Interviewer: The target is a bacterial PAS domain-containing protein, with this sequence: MSDINEYIRAEELLRDEVAWRRMLVDQSRDGIVVLDEEGKVYEANIAFARMLGYSMEEMPFLYVWDWESQYSRTEILGMLESVDKSGDHFETRHRRKDGTDYEVEISTNGAEYGGKKLVFCVCRDVTERNQAHREREALIGELKRALAEIRALRGILPICSFCKKVRDDDGYWEQVDVYIQEHLQADVTHGVCPECMREHYPEIANGDEQD

The starting design is a 94-residue minibinder: SNLFNRMVDFFQGLSEEEQKEFIRRFMELELEAESYDDLMKALIELLQEFGFDFGGEPIDEDDEDEEAQEMFRMHLSIFIIFMRIAAAEELAKQ

Structure prediction before any mutation:
Amino acid sequence: MSDINEYIRAEELLRDEVAWRRMLVDQSRDGIVVLDEEGKVYEANIAFARMLGYSMEEMPFLYVWDWESQYSRTEILGMLESVDKSGDHFETRHRRKDGTDYEVEISTNGAEYGGKKLVFCVCRDVTERNQAHREREALIGELKRALAEIRALRGILPICSFCKKVRDDDGYWEQVDVYIQEHLQADVTHGVCPECMREHYPEIANGDEQD
Amino acid sequence: SNLFNRMVDFFQGLSEEEQKEFIRRFMELELEAESYDDLMKALIELLQEFGFDFGGEPIDEDDEDEEAQEMFRMHLSIFIIFMRIAAAEELAKQ
């Protein structure tokens, strides 16, 4: 009886010390959350709780739909059911406790322990990366437009040798009149050259043939 | 399969006595570690001691492939959580 009580007390002290050490040394940059088959939080690290703005004490009472703001509950449950050892990788949006959203990159891995299926999710806040990418793409578009204007001013147009279409900056081939109207700030009018007049309207073209 | 699953399969393929000893050793590593990086290094050594083959994984931080290094550390982080779950379950049996 007393030996059993000392053993139980020692185990409780070890559990408490291990939990305290985890709080001191846990410096993972990525948020990690473990979900059961019902979408309930089984375990989460400090980084994940901080990303969402919840306390560690709140985490065990949450379900994935408390923070997942892009997918419906039905879609989430389907994803949890289908995840296997291969895992999945995708981007989504998470909602913090204060109601603000952020963009997140998720890697999932399924694993079984004690007959339970658990889904391990690694979450990385990618808001700054995605914003920088969008800004870079906008600048690239602006640069391409400026270069097309410079090429047009210098009189160099990329023309197909066979069909005589002009390639725009996005790689699409357009008729010359469309390209000129869209890119060179010029109005285009249409007429018929003398050669085409003779070919398509010979009665008119023959009258113009004197000398 | 990915590194995380290889480590889980390896652990679950150990005998029951070896699993308990691995868990005990892991809990000692958590008590002794001075940083998360120390814990990861010690865990790598523990896995190798029990016979796990990392193969071509970028164990050293000197690996120039930053993407591979990041994936390696991610899988180790997940495995640490898995081991914490295993340790908690083992303690609850007692």

Where does it sit?

Designer: Its fourth helix lies across the target's strands, around Ile32, Tyr113 and Phe120. Its first helix reaches target Lys85 and Asn109, and its second meets the target helix bearing Arg21. All structures and binding effects here are computed, not measured.

Interviewer: The first trial is S1E, at the binder's tip, where serine has no steady contact. What is the predicted net effect on binding?

Designer: Essentially none. Glutamate finds no lasting partner either, so the starting design remains the current lead.

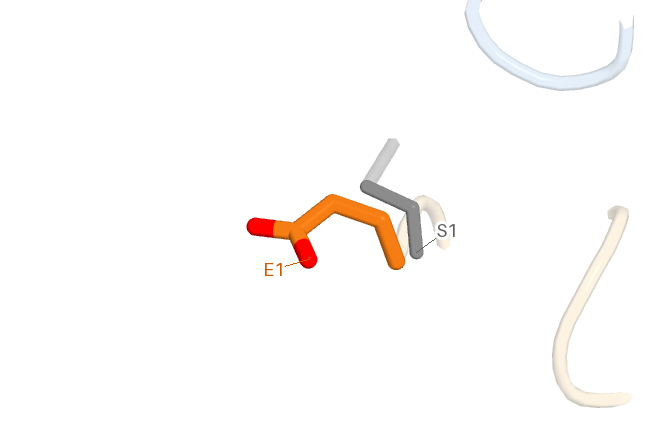
S1E, with no target residue near enough to draw; close-ups show old side chains in gray, new ones in orange and target residues in blue. In every panel, a dashed line is a polar contact in that particular model; the text follows the consensus of the predictions, so the two can differ.

Interviewer: In the binder's fourth helix, Glu70 forms a salt bridge with target Arg124. What happens if we go with E70K?

Designer: Predicted binding is roughly unchanged, and Glu70 stays. Lysine only grazes the arginine, while binder Ile85 picks up target Glu43. That the charge can be reversed suggests the bridge contributes little.

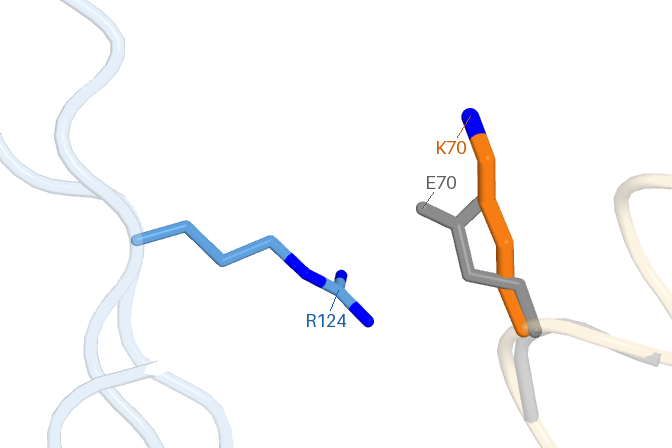
E70K beside target Arg124.

Interviewer: Binder Leu31, in the second helix, rests on target Glu17, and its backbone hydrogen-bonds to target Arg21. Binder Glu34, in the following loop, brushes that arginine. Is the L31K, E34D variant predicted to bind more strongly?

Designer: No, it appears to bind more weakly and is dropped. It has no reliable modelled position, so contacts can't explain the loss, and neither change can be singled out.

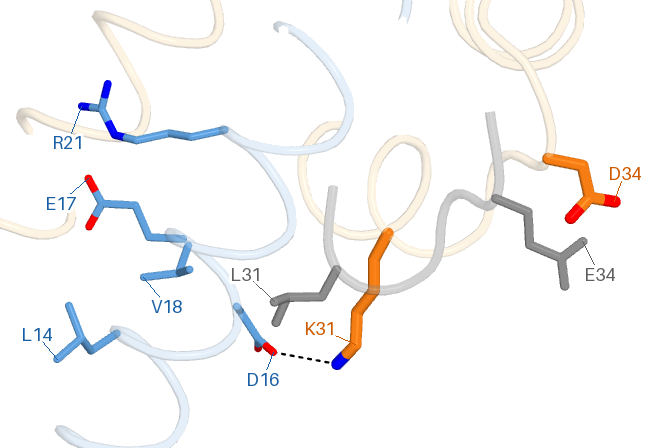
L31K and E34D with target Glu17, Val18 and Arg21.

Interviewer: Binder Ala86, in the fourth helix, touches target Tyr113. What is the net effect of A86Y?

Designer: A predicted net loss, so alanine stays. The variant can't be placed with confidence, but a plausible inference is that an aromatic ring is too bulky for the space beside that tyrosine.

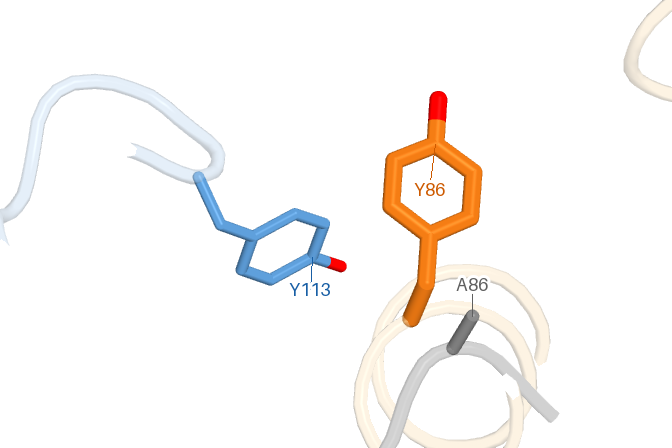
A86Y next to target Tyr113.

Interviewer: Phe4, in the binder's first helix, lies against target Asn109, Ala111 and Phe120. What happens with F4V plus L31R, replacing the leucine by target Glu17 and Arg21?

Designer: Predicted binding gets much weaker, and both are discarded. No dependable pose emerges. Valine may leave a gap where the ring sat, and arginine may be repelled by target Arg21, but the effects can't be separated.

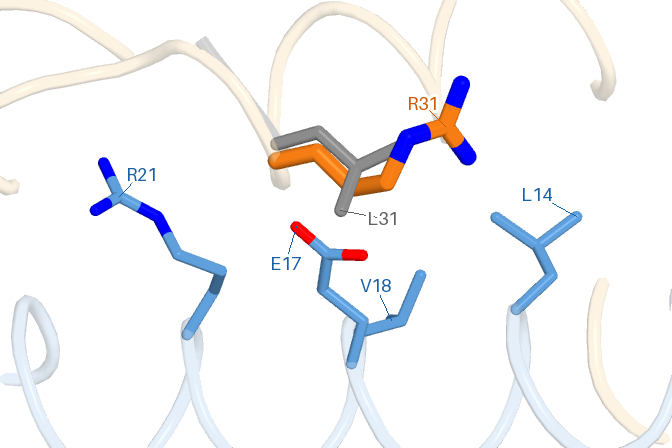
L31R, laid onto the earlier design's pose, near target Leu14, Glu17, Val18 and Arg21.

Interviewer: Binder Ala86 and Glu89 both touch target Tyr113. The glutamate also hydrogen-bonds to target Tyr42 and pairs with target Lys116. Is A86V with E89D predicted to bind more strongly?

Designer: Yes, it appears to, and becomes the current lead. Valine still packs on Tyr113. The shorter aspartate gives up its predecessor's polar partners and hydrogen-bonds to Tyr113 instead, while binder Ile85 gains contact with that ring and target Glu43. The pair probably fits more snugly around the tyrosine.

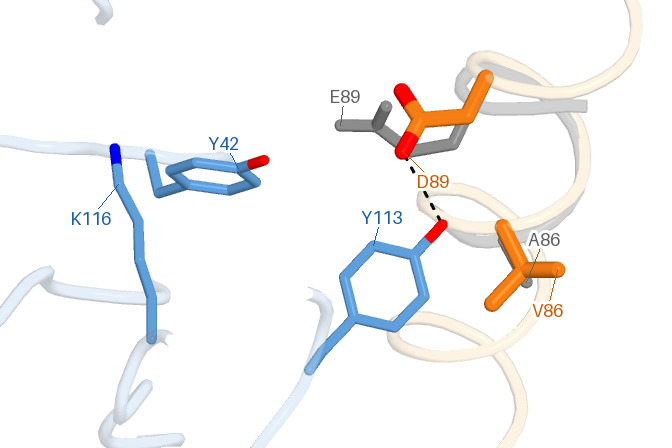
A86V and E89D with target Tyr42, Tyr113 and Lys116.

Interviewer: Glu30, in the binder's second helix, leans on target Arg22 and forms a salt bridge with it. What is the net effect of E30L?

Designer: A large predicted gain, giving a new current lead. Leucine meets target Met23 and the binder shifts. Binder Met27 reaches target Ala10, while the backbone hydrogen bonds to target Arg21 disappear. Trading an exposed salt bridge for hydrophobic contact may help in this pose, though the gain could come from the wider rearrangement.

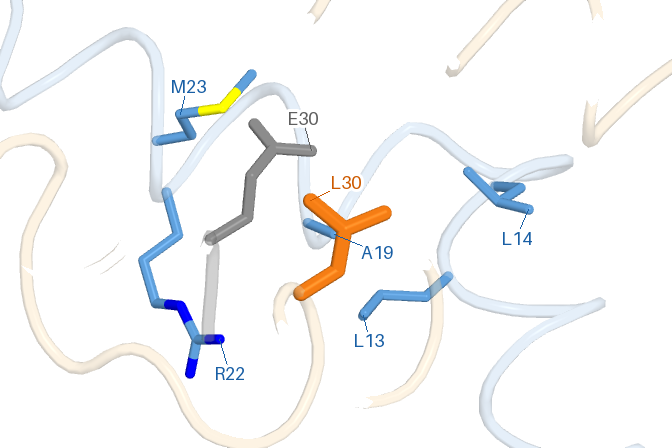
E30L among target Ala19, Arg22 and Met23.

Interviewer: Phe82, in the binder's fourth helix, contacts target Tyr113 and Phe120. What happens if we go with F82W?

Designer: Predicted binding gets far weaker, so phenylalanine stays. Tryptophan keeps Phe120 but loses Tyr113. Binder Phe4 also leaves target Phe120, and binder Gln12 loses its hydrogen bond to the backbone of target Glu112. The larger ring probably pries the first helix away.

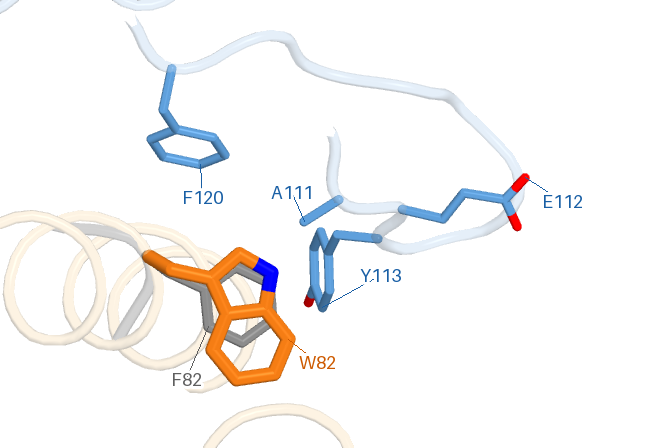
F82W with target Ala111, Glu112, Tyr113 and Phe120.

Interviewer: On that fourth helix, Met74 touches target Val122, and Asp89 hydrogen-bonds to target Tyr113. Is M74Y with D89F predicted to bind more strongly?

Designer: No, it appears weaker and isn't kept. The new tyrosine touches target Ser107 and Val122, and the phenylalanine target Tyr113 and Gly114. But the aspartate's hydrogen bond goes, as does binder Ile85's contact with Tyr113. Binder Glu90 bonds to that tyrosine instead, apparently without compensating. Either change could be responsible.

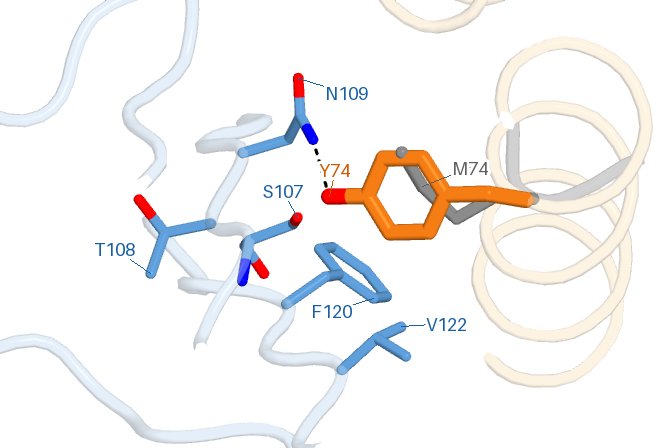
M74Y near target Ser107, Asn109 and Val122.

Interviewer: Asn2, in the binder's opening loop, hydrogen-bonds to target Asn109 and the backbone of target Lys85. Binder Ile81, in the fourth helix, sits on target Ile32 and Phe120. What is the net effect of N2T with I81M?

Designer: A predicted net gain, and both enter the current lead. Threonine keeps the Asn109 bond, pairs backbone to backbone with Lys85 and touches target Ser86. Methionine retains the isoleucine's partners and extends to target Glu43 and Asn45. Its longer, flexible chain may cover the strands better, though the credit can't be divided.

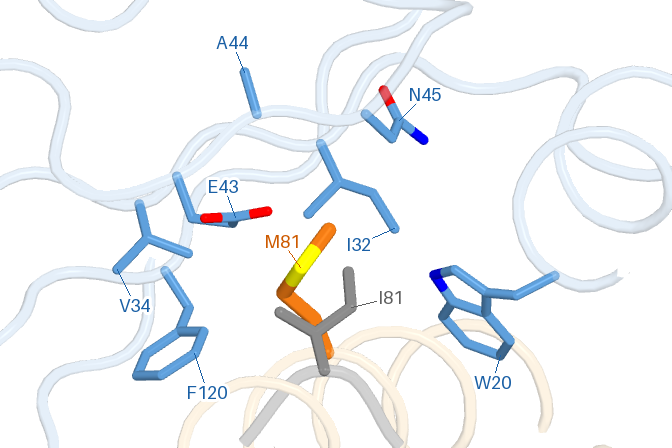
I81M with target Ile32, Val34, Glu43, Asn45 and Phe120.

Interviewer: Binder Val86 rests against target Tyr113. What happens with V86I?

Designer: Predicted binding gets weaker, so valine stays. Isoleucine still touches the tyrosine, but binder Phe82 no longer does, and binder Met81 loses target Ile32 and Asn45. As with A86Y, the likely trouble is size: even one extra carbon seems to unsettle the neighbors.

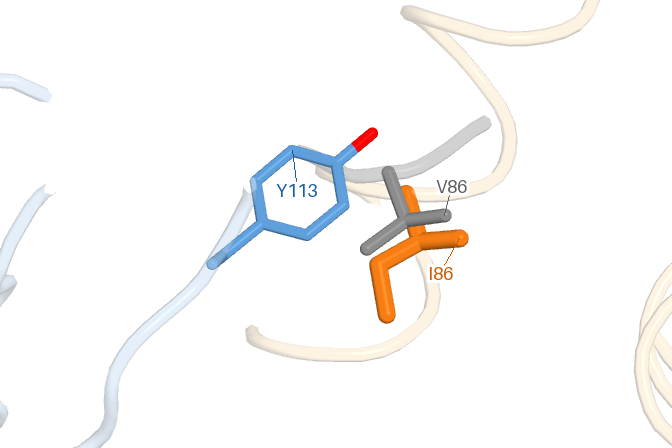
V86I against target Tyr113.

Interviewer: Asn5, in the binder's first helix, touches target Lys85 and hydrogen-bonds to the backbone of target Gly110. Is N5S predicted to bind more strongly?

Designer: No, it appears comparable, and asparagine is retained. Serine keeps touching Lys85 and bonds to that residue's backbone instead, so one hydrogen bond probably stands in for another.

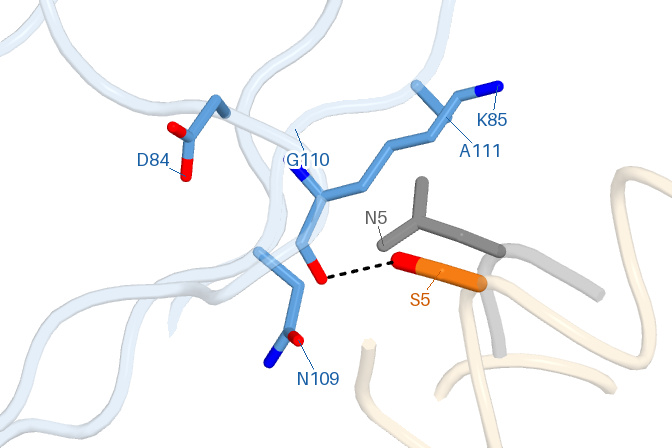
N5S near target Lys85 and Gly110.

Interviewer: Binder Phe4 contacts target Asn109, Ala111 and Phe120, while binder Met74 contacts target Ser107 and Val122. What is the net effect of F4Y with M74I?

Designer: A large predicted loss, so neither is kept. Tyrosine loses Ala111, isoleucine loses Ser107, and the binder shifts. Its Thr2 and Asn5 lose their bonds to the target's backbone, and its Glu70 approaches the like-charged target Asp30. The added hydroxyl may fit poorly, or the branched isoleucine may lack methionine's reach.

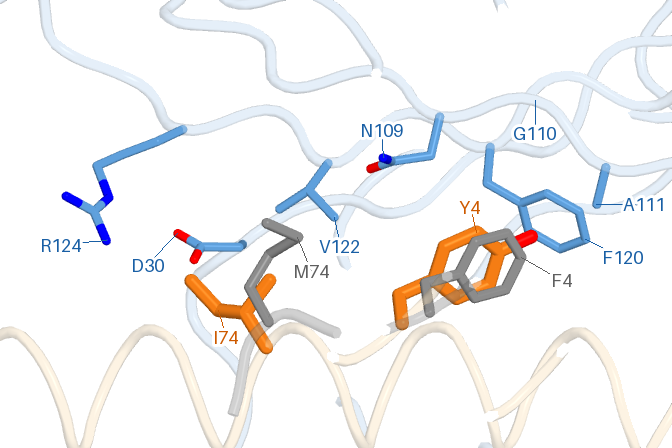
F4Y and M74I with target Asn109, Ala111, Phe120 and Val122.

Interviewer: In the current lead, Ser1 grazes target Lys85, Leu30 now lies on target Trp20, and Ile78, in the fourth helix, touches target Asn109 and Phe120. What happens with S1E, L30E and I78Q together?

Designer: Predicted binding improves, and all three are carried forward. Glutamine keeps the isoleucine's contacts, adds target Val122, and hydrogen-bonds to target Asn109 and the backbones of target Ser107 and Phe120. An amide plausibly suits this partly polar patch. Binder Glu1, without a partner in the first trial, now pairs with target Lys85, and binder Arg84 with target Asp26. The restored Glu30 only skims target Arg22, so leucine's earlier advantage may depend on context or be outweighed here. No single change can claim the gain.

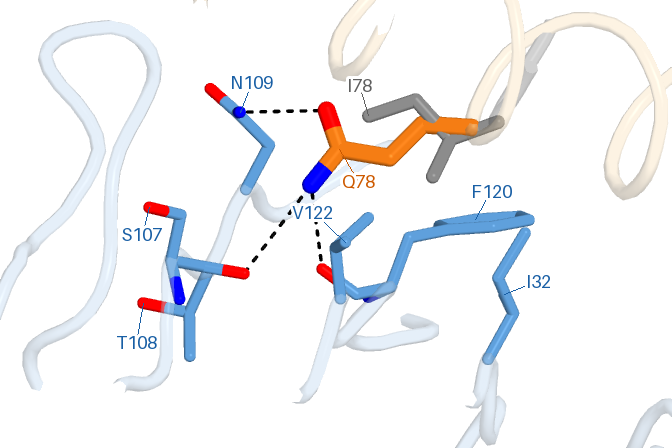
I78Q among target Ser107, Asn109, Phe120 and Val122.

Interviewer: Arg84, in the binder's fourth helix, has that salt bridge to target Asp26. Is R84W predicted to bind more strongly?

Designer: No, it appears about the same, so arginine stays. Tryptophan lies against target Trp20, Arg21 and Glu43, but the binder shifts, and its Leu31 loses a backbone bond to Arg21. The new packing probably just offsets what is lost.

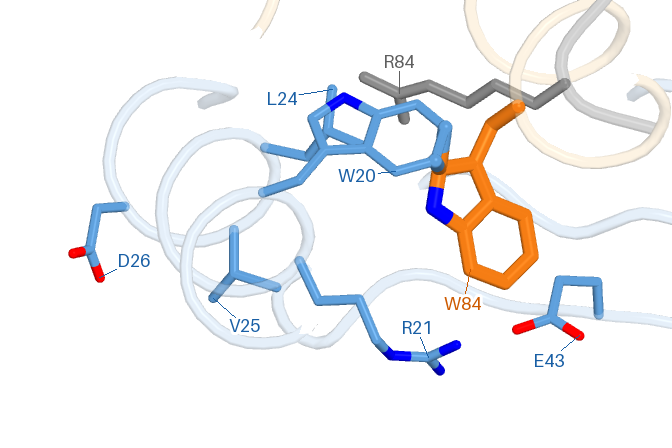
R84W with target Trp20, Arg21, Asp26 and Glu43.

Interviewer: Which design is best overall?

Designer: The one carrying S1E, N2T, I78Q, I81M, A86V and E89D. It has a confidently modelled interface and is predicted to bind far better than the start: ETLFNRMVDFFQGLSEEEQKEFIRRFMELELEAESYDDLMKALIELLQEFGFDFGGEPIDEDDEDEEAQEMFRMHLSQFIMFMRIVAADELAKQ

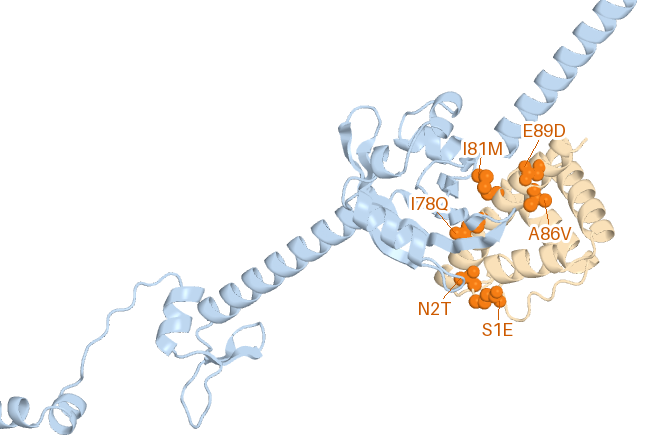
The final complex, with the target pale blue, the binder pale orange and side chains that differ from the start as orange spheres.

Interviewer: What does this target want from a binder?

Designer: The predictions favor a closely fitted hydrophobic core, with binder Phe4, Met81, Phe82 and Ile85 around target Phe120, and binder Met74 on target Val122. Beside target Tyr113, they favor a small side chain such as valine at binder position 86, paired with a short hydrogen-bonding aspartate at 89. Polar groups that reach the target's backbone, as binder Thr2 and Gln78 do, also feature in improved designs, though always alongside other changes.

Binder positions 5, 70 and 84 tolerate the alternatives tried, and position 30 seems to depend on context. The predictions argue against tryptophan at 82 or anything larger than valine at 86. Less certainly, since those changes came in pairs, they discourage replacing Phe4 or Met74, or putting a positive charge at 31.